Client: A tryptophan at the start of a helix stands out in this site on a VRR-NUC domain-containing protein from Armatimonas sp. The binder is a 72-residue minibinder.

Target: MPGKRRDGQLCLRGMASIRPRKPRAEVEAQEQRAFFVWLRLHARQFPELRWVHAIPNGLWLGPKRGADAVELGLTAGVWDVFVPVPSSGCHGLYIELKAGRNRLTNEQVAFRTALEPLGFRFVVCRSWIEAVETVCKYLGLEKLGGQ

Starting design: QDDDDEVDPNGNGNGNGDDDEFEPEDLEEQKERSLPNMIIFLRFTLALPDFTEEDMRKILQVTKDYLALLLQ

This is the structural model for those sequences.
Amino acid sequence: MPGKRRDGQLCLRGMASIRPRKPRAEVEAQEQRAFFVWLRLHARQFPELRWVHAIPNGLWLGPKRGADAVELGLTAGVWDVFVPVPSSGCHGLYIELKAGRNRLTNEQVAFRTALEPLGFRFVVCRSWIEAVETVCKYLGLEKLGGQ
Amino acid sequence: QDDDDEVDPNGNGNGNGDDDEFEPEDLEEQKERSLPNMIIFLRFTLALPDFTEEDMRKILQVTKDYLALLLQ
């Protein structure tokens, strides 16, 4: 019994380190913000883009809300962005935005290994630009992503 | 994939090495990659016709967030 008050609270020294200190995660989040703003701006002309959505596995929600999210089905290893539109011979496209040379986690690799043979495409992107190019190529809108 | 807050930096994101252990790229290298991405974002989004005040606010917020990142 480590704590004296609401023990879980006391053992969560991490409260003192709640502040984000991960520039890599901030870079990834910033690229994802830019990507989704780009998508929303273009969805009026190309409606299929509005169905691209995030799966918020990377959000820090704190211990209580994080546990709730897991109970509601948040699943480790699922990639952060999904295009649920069949195209290019696939049932859908998963995108993971990774800053710099960041690698997929073991769970993300396992997710891809399980679902890629089932007809889903998986692409790692290093910027919002690559993500846009990837979605546009997948959907057949290639001139949009380059220019 | 999340880290927890009592996290040893080795982390456990999704079992091992979450955001802390992915890649040791230097912060300055990450910032250098982010600058051209911001510039290209502005170039392409500001070229759109007929965007609304709400659209402009979104573009400006993304730009503000890029600048905050770059100035850390």
């Amino acid at each position: 019994m480590p704590g004296k008050r609401r023990d879980g609270q006391l053992c969560l020294r991490g409260m003192a380190s709640i502040r984000p200190r991960k520039p890599r995660a901030e870079v990834e989040a910033q690229e994802q913000r830019a990507f989704f703003v780009w998508l929303r701006l273009h969805a009026r002309q190309f409606p299929e883009l509005r169905w691209v959505h995030a799966i918020p596995n990377g959000l820090w929600l704190g211990p209580k809300r994080g546990a709730d999210a897991v109970e509601l089905g948040l699943t480790a290893g699922v990639w952060d962005v999904f295009v649920p539109v069949p195209s290019s011979g696939c049932h859908g496209l998963y995108i993971e935005l990774k800053a710099g040379r960041n690698r997929l986690t073991n769970e993300q690799v396992a997710f891809r290994t399980a679902l890629e043979p089932l007809g889903f495409r998986f692409v790692v992107c290093r910027s919002w630009i690559e993500a846009v190019e990837t979605v546009c190529k997948y959907l057949g809108l290639e001139k949009l992503g380059g220019q | 994939q999340d880290d927890d807050d009592e996290v040893d930096p080795n982390g456990n994101g999704n079992g091992n090495g979450d955001d802390d252990e992915f890649e040791p790229e230097d912060l300055e290298e990450q910032k250098e990659r982010s600058l051209p991405n911001m510039i290209i974002f502005l170039r392409f989004t500001l070229a759109l016709p007929d965007f609304t005040e709400e659209d402009m606010r979104k573009i400006l917020q993304v730009t503000k967030d890029y600048l905050a990142l770059l100035l850390q």

Consultant: That is target W128. The binder's first helix lies against it, while the second follows a target helix past A34, V37 and L41. All the structures and binding effects here are computed, and none is measured in a laboratory.

Client: The first trial is F44T, in the binder's first helix, where the phenylalanine only grazes target Q147. What happens?

Consultant: It is predicted to improve binding and becomes the working design. The threonine hydrogen-bonds to target W38 and makes a backbone hydrogen bond with H42. The binder shifts, bringing its F41 against target W38, while its N37 trades hydrogen bonds to target E31 and W128 for packing on I129. A small polar side chain probably suits this spot better than a bulky ring.

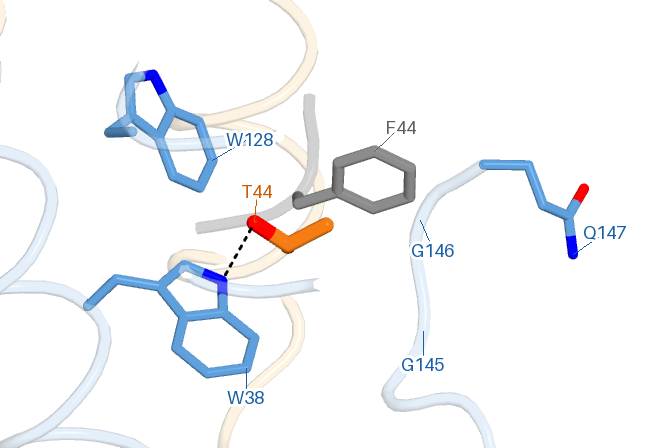
F44T near target W38, W128 and Q147, with the old side chain gray, the new one orange and target residues blue. These views use one predicted model apiece and draw its polar contacts as dashes; the text follows the consensus of the predictions, so the two can differ.

Client: What about F41L? That first-helix phenylalanine rests on target A34, V37, W38 and W128.

Consultant: The variant is predicted to bind far more weakly and is dropped. It has no reliable placement on the target, so its contacts are unknown. Leucine is hydrophobic too, but probably cannot fill the space beside the tryptophans as a broad ring does.

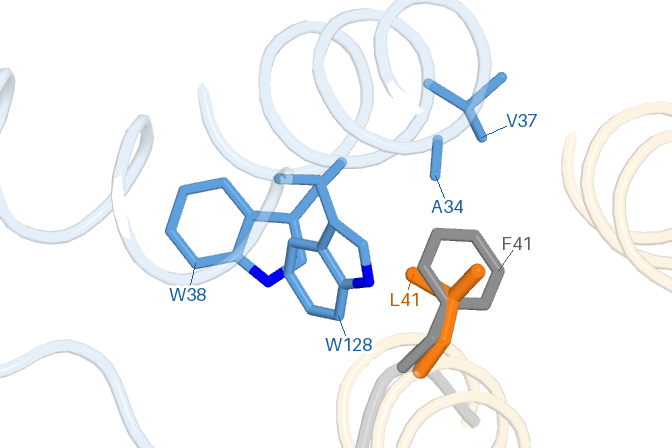
F41L laid onto the earlier pose, with target A34, V37, W38 and W128.

Client: V62D changes a second-helix valine that sits against target R33, A34 and V37.

Consultant: The modelled interface deteriorates sharply, leaving no dependable pose, so valine stays. Despite the nearby arginine, pressing a carboxylate against alanine and valine would likely strip away its water with little in return.

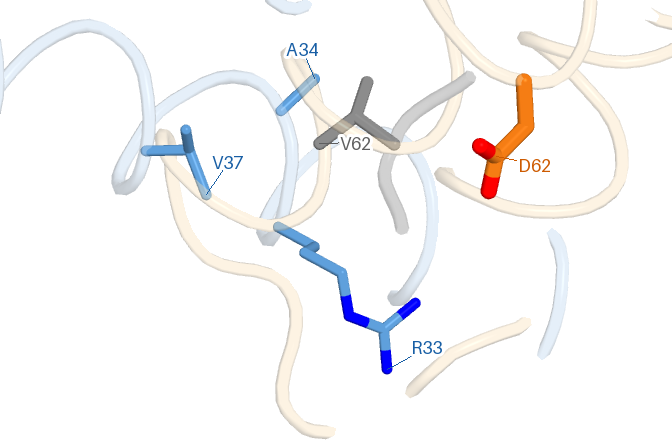
V62D laid onto the earlier pose, with target R33, A34 and V37.

Client: And F51L, in the loop between the binder's helices? The phenylalanine has no consistent target contact.

Consultant: This variant is predicted to bind more tightly, so the working design now carries F44T+F51L. The pose shifts, and the leucine just brushes target L41. Less bulk may help the loop settle, but so faint a contact does not explain the gain.

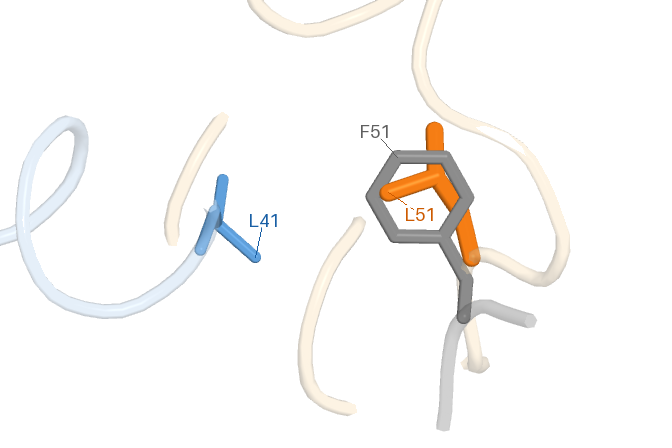
F51L beside target L41.

Client: E6D shortens a glutamate in the binder's long N-terminal loop that has no lasting target partner.

Consultant: Predicted binding is about the same, and the substitution is not kept. The aspartate lies against target W60 in a different pose, so a new contact need not bring a benefit.

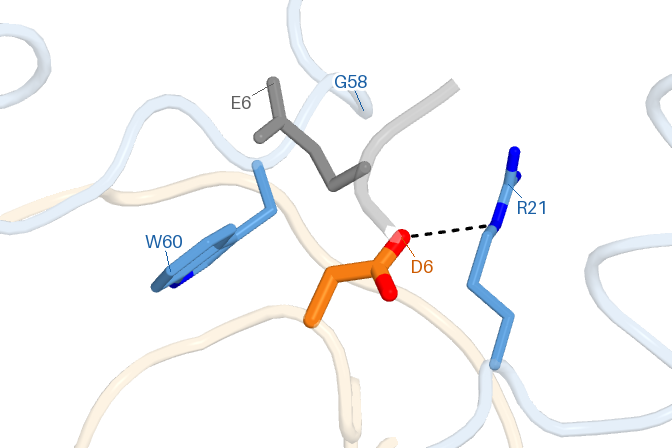
E6D near target R21, G58 and W60, with the old binder laid onto the new pose.

Client: E21N removes a charge later in that loop, also from a residue without steady target contact.

Consultant: The modelled interface is no better or worse, so glutamate stays. The binder shifts, but the asparagine finds no partner either.

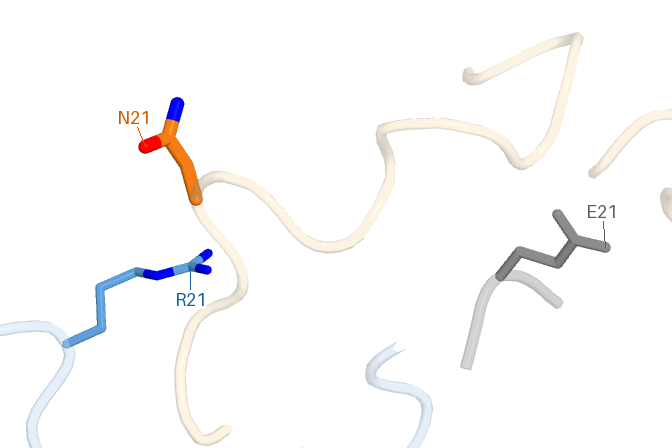
E21N near target R21, with the old binder laid onto the new pose.

Client: How does G15D fare? This loop glycine has no regular contact with the target.

Consultant: It leaves predicted binding essentially unchanged and is set aside. The pose moves, yet the aspartate stays unengaged, presumably facing water.

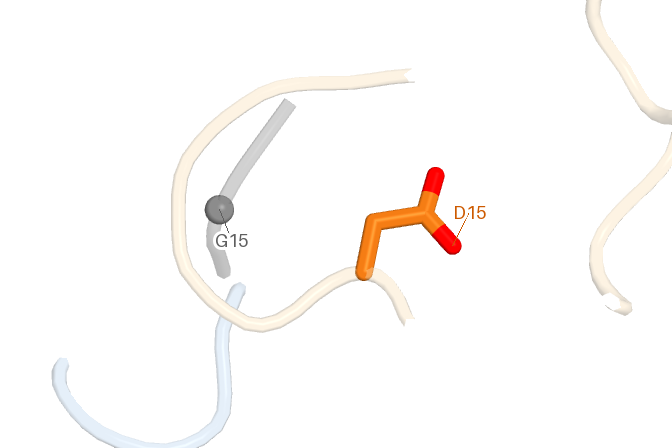
G15D, with no target residue close enough to draw.

Client: F41T puts threonine in place of the ring lying on target A34, V37, W38 and W128.

Consultant: That is predicted to impair binding severely, and phenylalanine stays. No trustworthy pose emerges. Threonine is probably too small and polar to cover this hydrophobic patch.

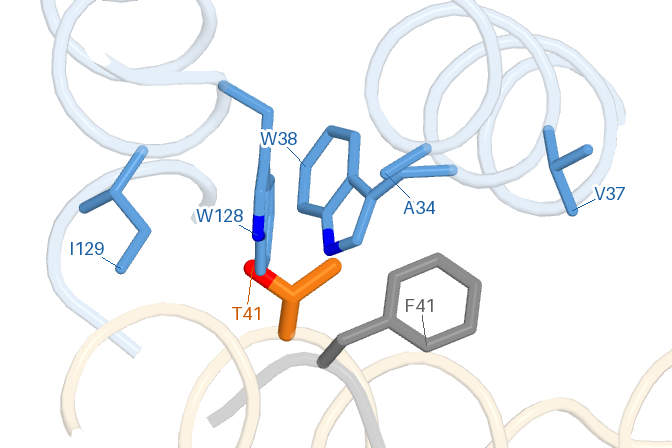
F41T laid onto the earlier pose, with target A34, V37, W38 and W128.

Client: What of N16D, where the binder's loop asparagine lightly touches target W60?

Consultant: Binding is expected to stay much the same, and the working design stands. The pose shifts and the touch disappears, suggesting that it contributes little.

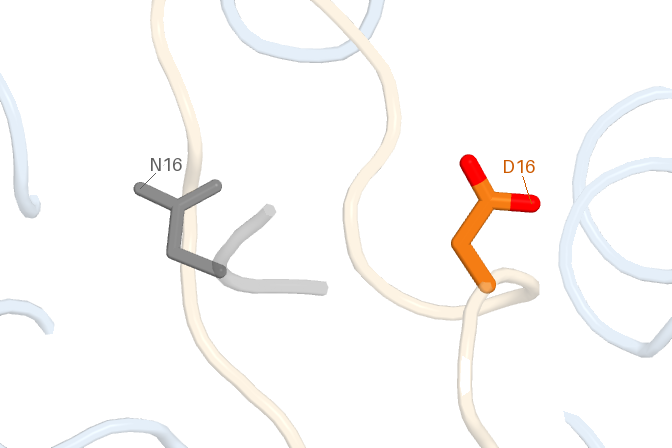
N16D, with no target residue near enough to show.

Client: D8E lengthens a loop aspartate that has no stable hold on the target.

Consultant: The prediction is about level, so it is not carried forward. The glutamate reaches target R103 in a shifted pose, but packs there without a salt bridge, which may be why it adds little.

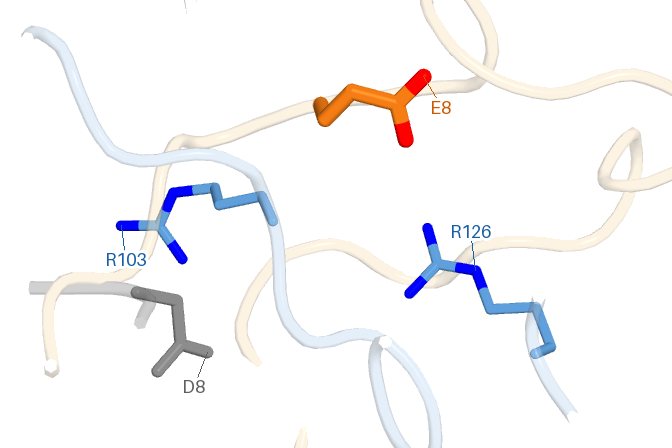
D8E near target R103 and R126, with the old binder laid onto the new pose.

Client: E21T returns to the binder's E21, still without a steady partner.

Consultant: Predicted binding hardly changes, and glutamate is retained. The pose shifts, and threonine, like asparagine, makes no lasting contact. This side chain seems to matter little in the current design.

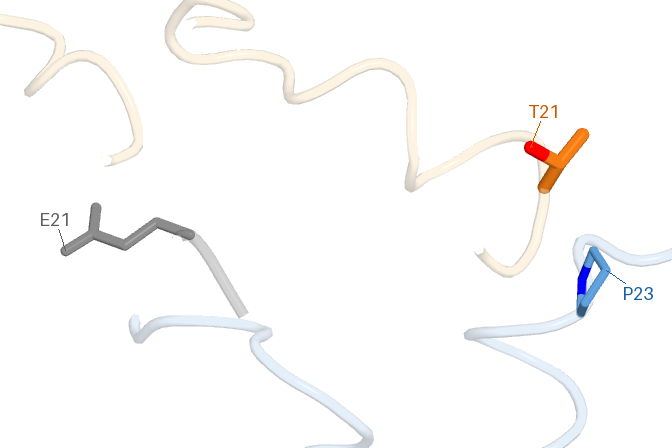
E21T near target P23, with the old binder laid onto the new pose.

Client: E25V replaces a glutamate early in the first helix that lies against target G100.

Consultant: The modelled interface comes out about even, and the substitution is left behind. Valine loses that contact, and as the pose shifts, binder E29 loses a salt bridge to target R101. Neither interaction appears essential.

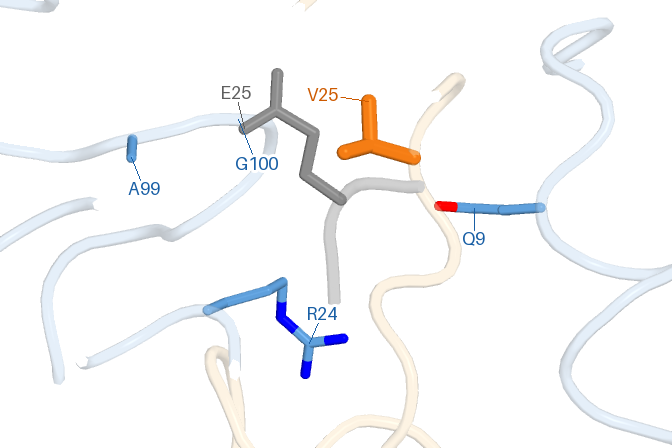
E25V with target R24, A99 and G100.

Client: Next door is D26E. The aspartate makes no consistent contact with the target.

Consultant: The variant is predicted to bind far more tightly, and the working design becomes F44T+F51L+D26E. The glutamate packs against target R24, G100 and R101, forming a salt bridge with R24 and a hydrogen bond to the backbone of R101. The charge is unchanged, so the extra methylene probably supplies the reach.

The pose shifts too. Binder D20 gains a backbone-to-backbone hydrogen bond with target R24, and binder E21 and F22 settle against target R21 and K22, respectively. Binder E29 gives up its salt bridge to target R101.

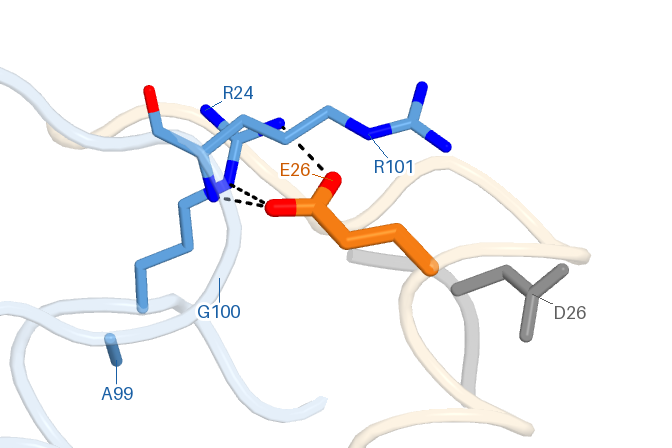
D26E with target R24, G100 and R101, the old binder laid onto the new pose.

Client: N14D adds a charge where a loop asparagine skims target T105.

Consultant: There is no appreciable change in predicted binding, so asparagine stays. The aspartate skims target R103 instead, and binder E21 loses its packing and salt bridge with target R21, apparently at little cost.

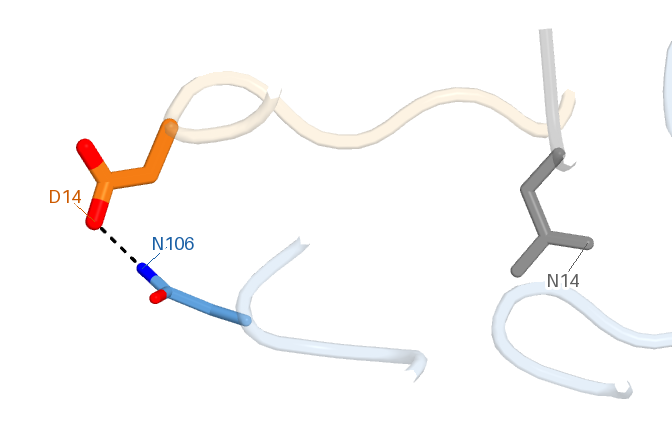
N14D near target N106, with the old binder laid onto the new pose.

Client: And Q30E, where a first-helix glutamine leans on target V27?

Consultant: The modelled interface holds steady, and glutamine is kept. Glutamate leans on the same valine, probably because the two side chains have similar shapes, though binder D20 stops packing against target R24.

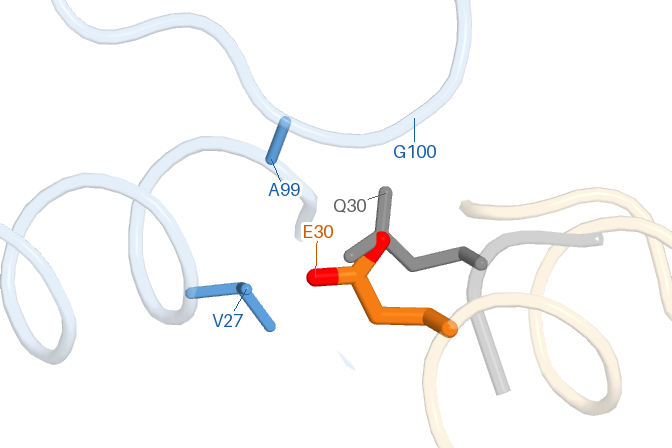
Q30E with target V27, A99 and G100.

Client: What does N16D do in the present working design, where the asparagine has no steady contact?

Consultant: Again it is predicted to be neutral and is not adopted. The aspartate remains free. Binder D20 gains contact with target A25 and a hydrogen bond to N102, and binder T44 meets target Q147, without a net benefit.

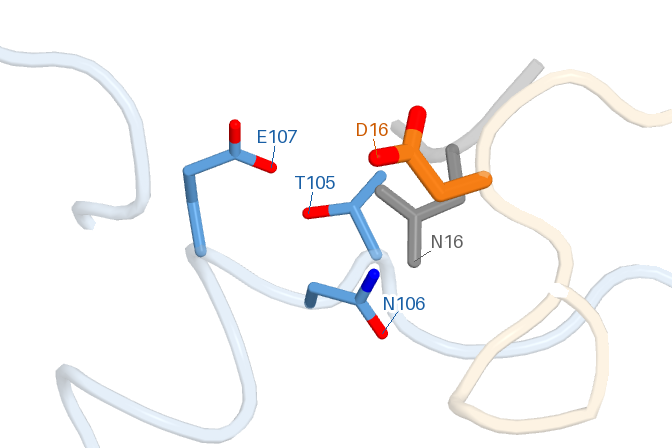
N16D near target T105, N106 and E107, with the old binder laid onto the new pose.

Client: L51A trims the leucine between the helices, which just brushes target L41.

Consultant: Predicted binding is similar, so leucine remains. In a shifted pose, alanine grazes target R44, and binder D50 gains a backbone hydrogen bond with that arginine. The earlier gain here may owe more to removing phenylalanine than to adding leucine.

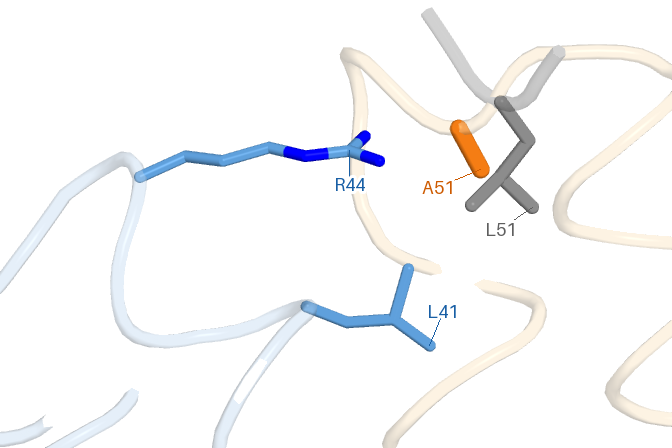
L51A with target L41 and R44.

Client: F41V puts valine where the ring contacts target A34, V37, W38 and W128.

Consultant: The modelled interface deteriorates greatly, and the substitution is rejected. Valine touches target W128, I129 and G145 but loses A34, V37 and W38. As the pose shifts, binder E26 stops packing against target R24, and binder N37 loses a backbone hydrogen bond to W128 on the target. Taken with leucine and threonine, this suggests that the patch needs the ring's size and flat face.

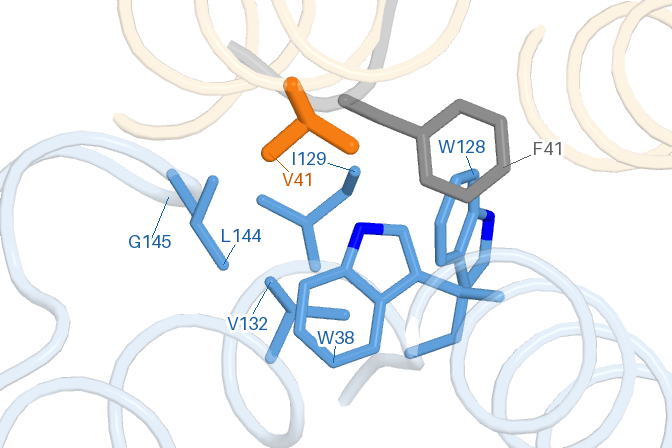
F41V with target W38, W128, I129 and G145, the old binder laid onto the new pose.

Client: Which design comes out best overall?

Consultant: F44T+F51L+D26E, which is predicted to bind far more tightly than the start, with a confidently modelled interface.

Its sequence is: QDDDDEVDPNGNGNGNGDDDEFEPEELEEQKERSLPNMIIFLRTTLALPDLTEEDMRKILQVTKDYLALLLQ

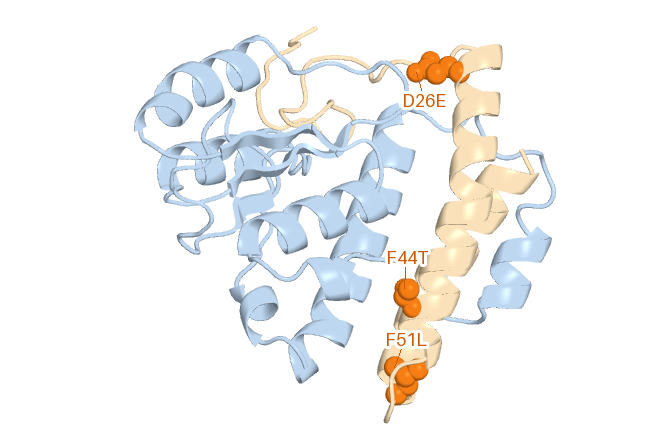
The whole final complex, with the target pale blue, the binder pale orange and the side chains of F44T+F51L+D26E as orange spheres.

Client: So what does this target want from a binder?

Consultant: The predictions favor a hydrophobic center, with phenylalanine at binder position 41 against target A34, V37, W38 and W128, and a nonpolar valine at binder position 62. Binder I40 covers target W128 and I129, while binder T45, L48 and I59 gather around target L41.

At the edges, they favor polar side chains of suitable length: glutamate at binder position 26 to reach target R24 and the R101 backbone, and threonine at binder position 44 to hydrogen-bond with target W38. Binder D55 and D65 form salt bridges with target R44 and R33, respectively, and binder position 51 does about equally well with leucine or alanine.

They argue against shrinking the binder's F41, putting aspartate at 62, or keeping phenylalanine at 44 or 51. The substitutions tried in its long N-terminal loop make little predicted difference.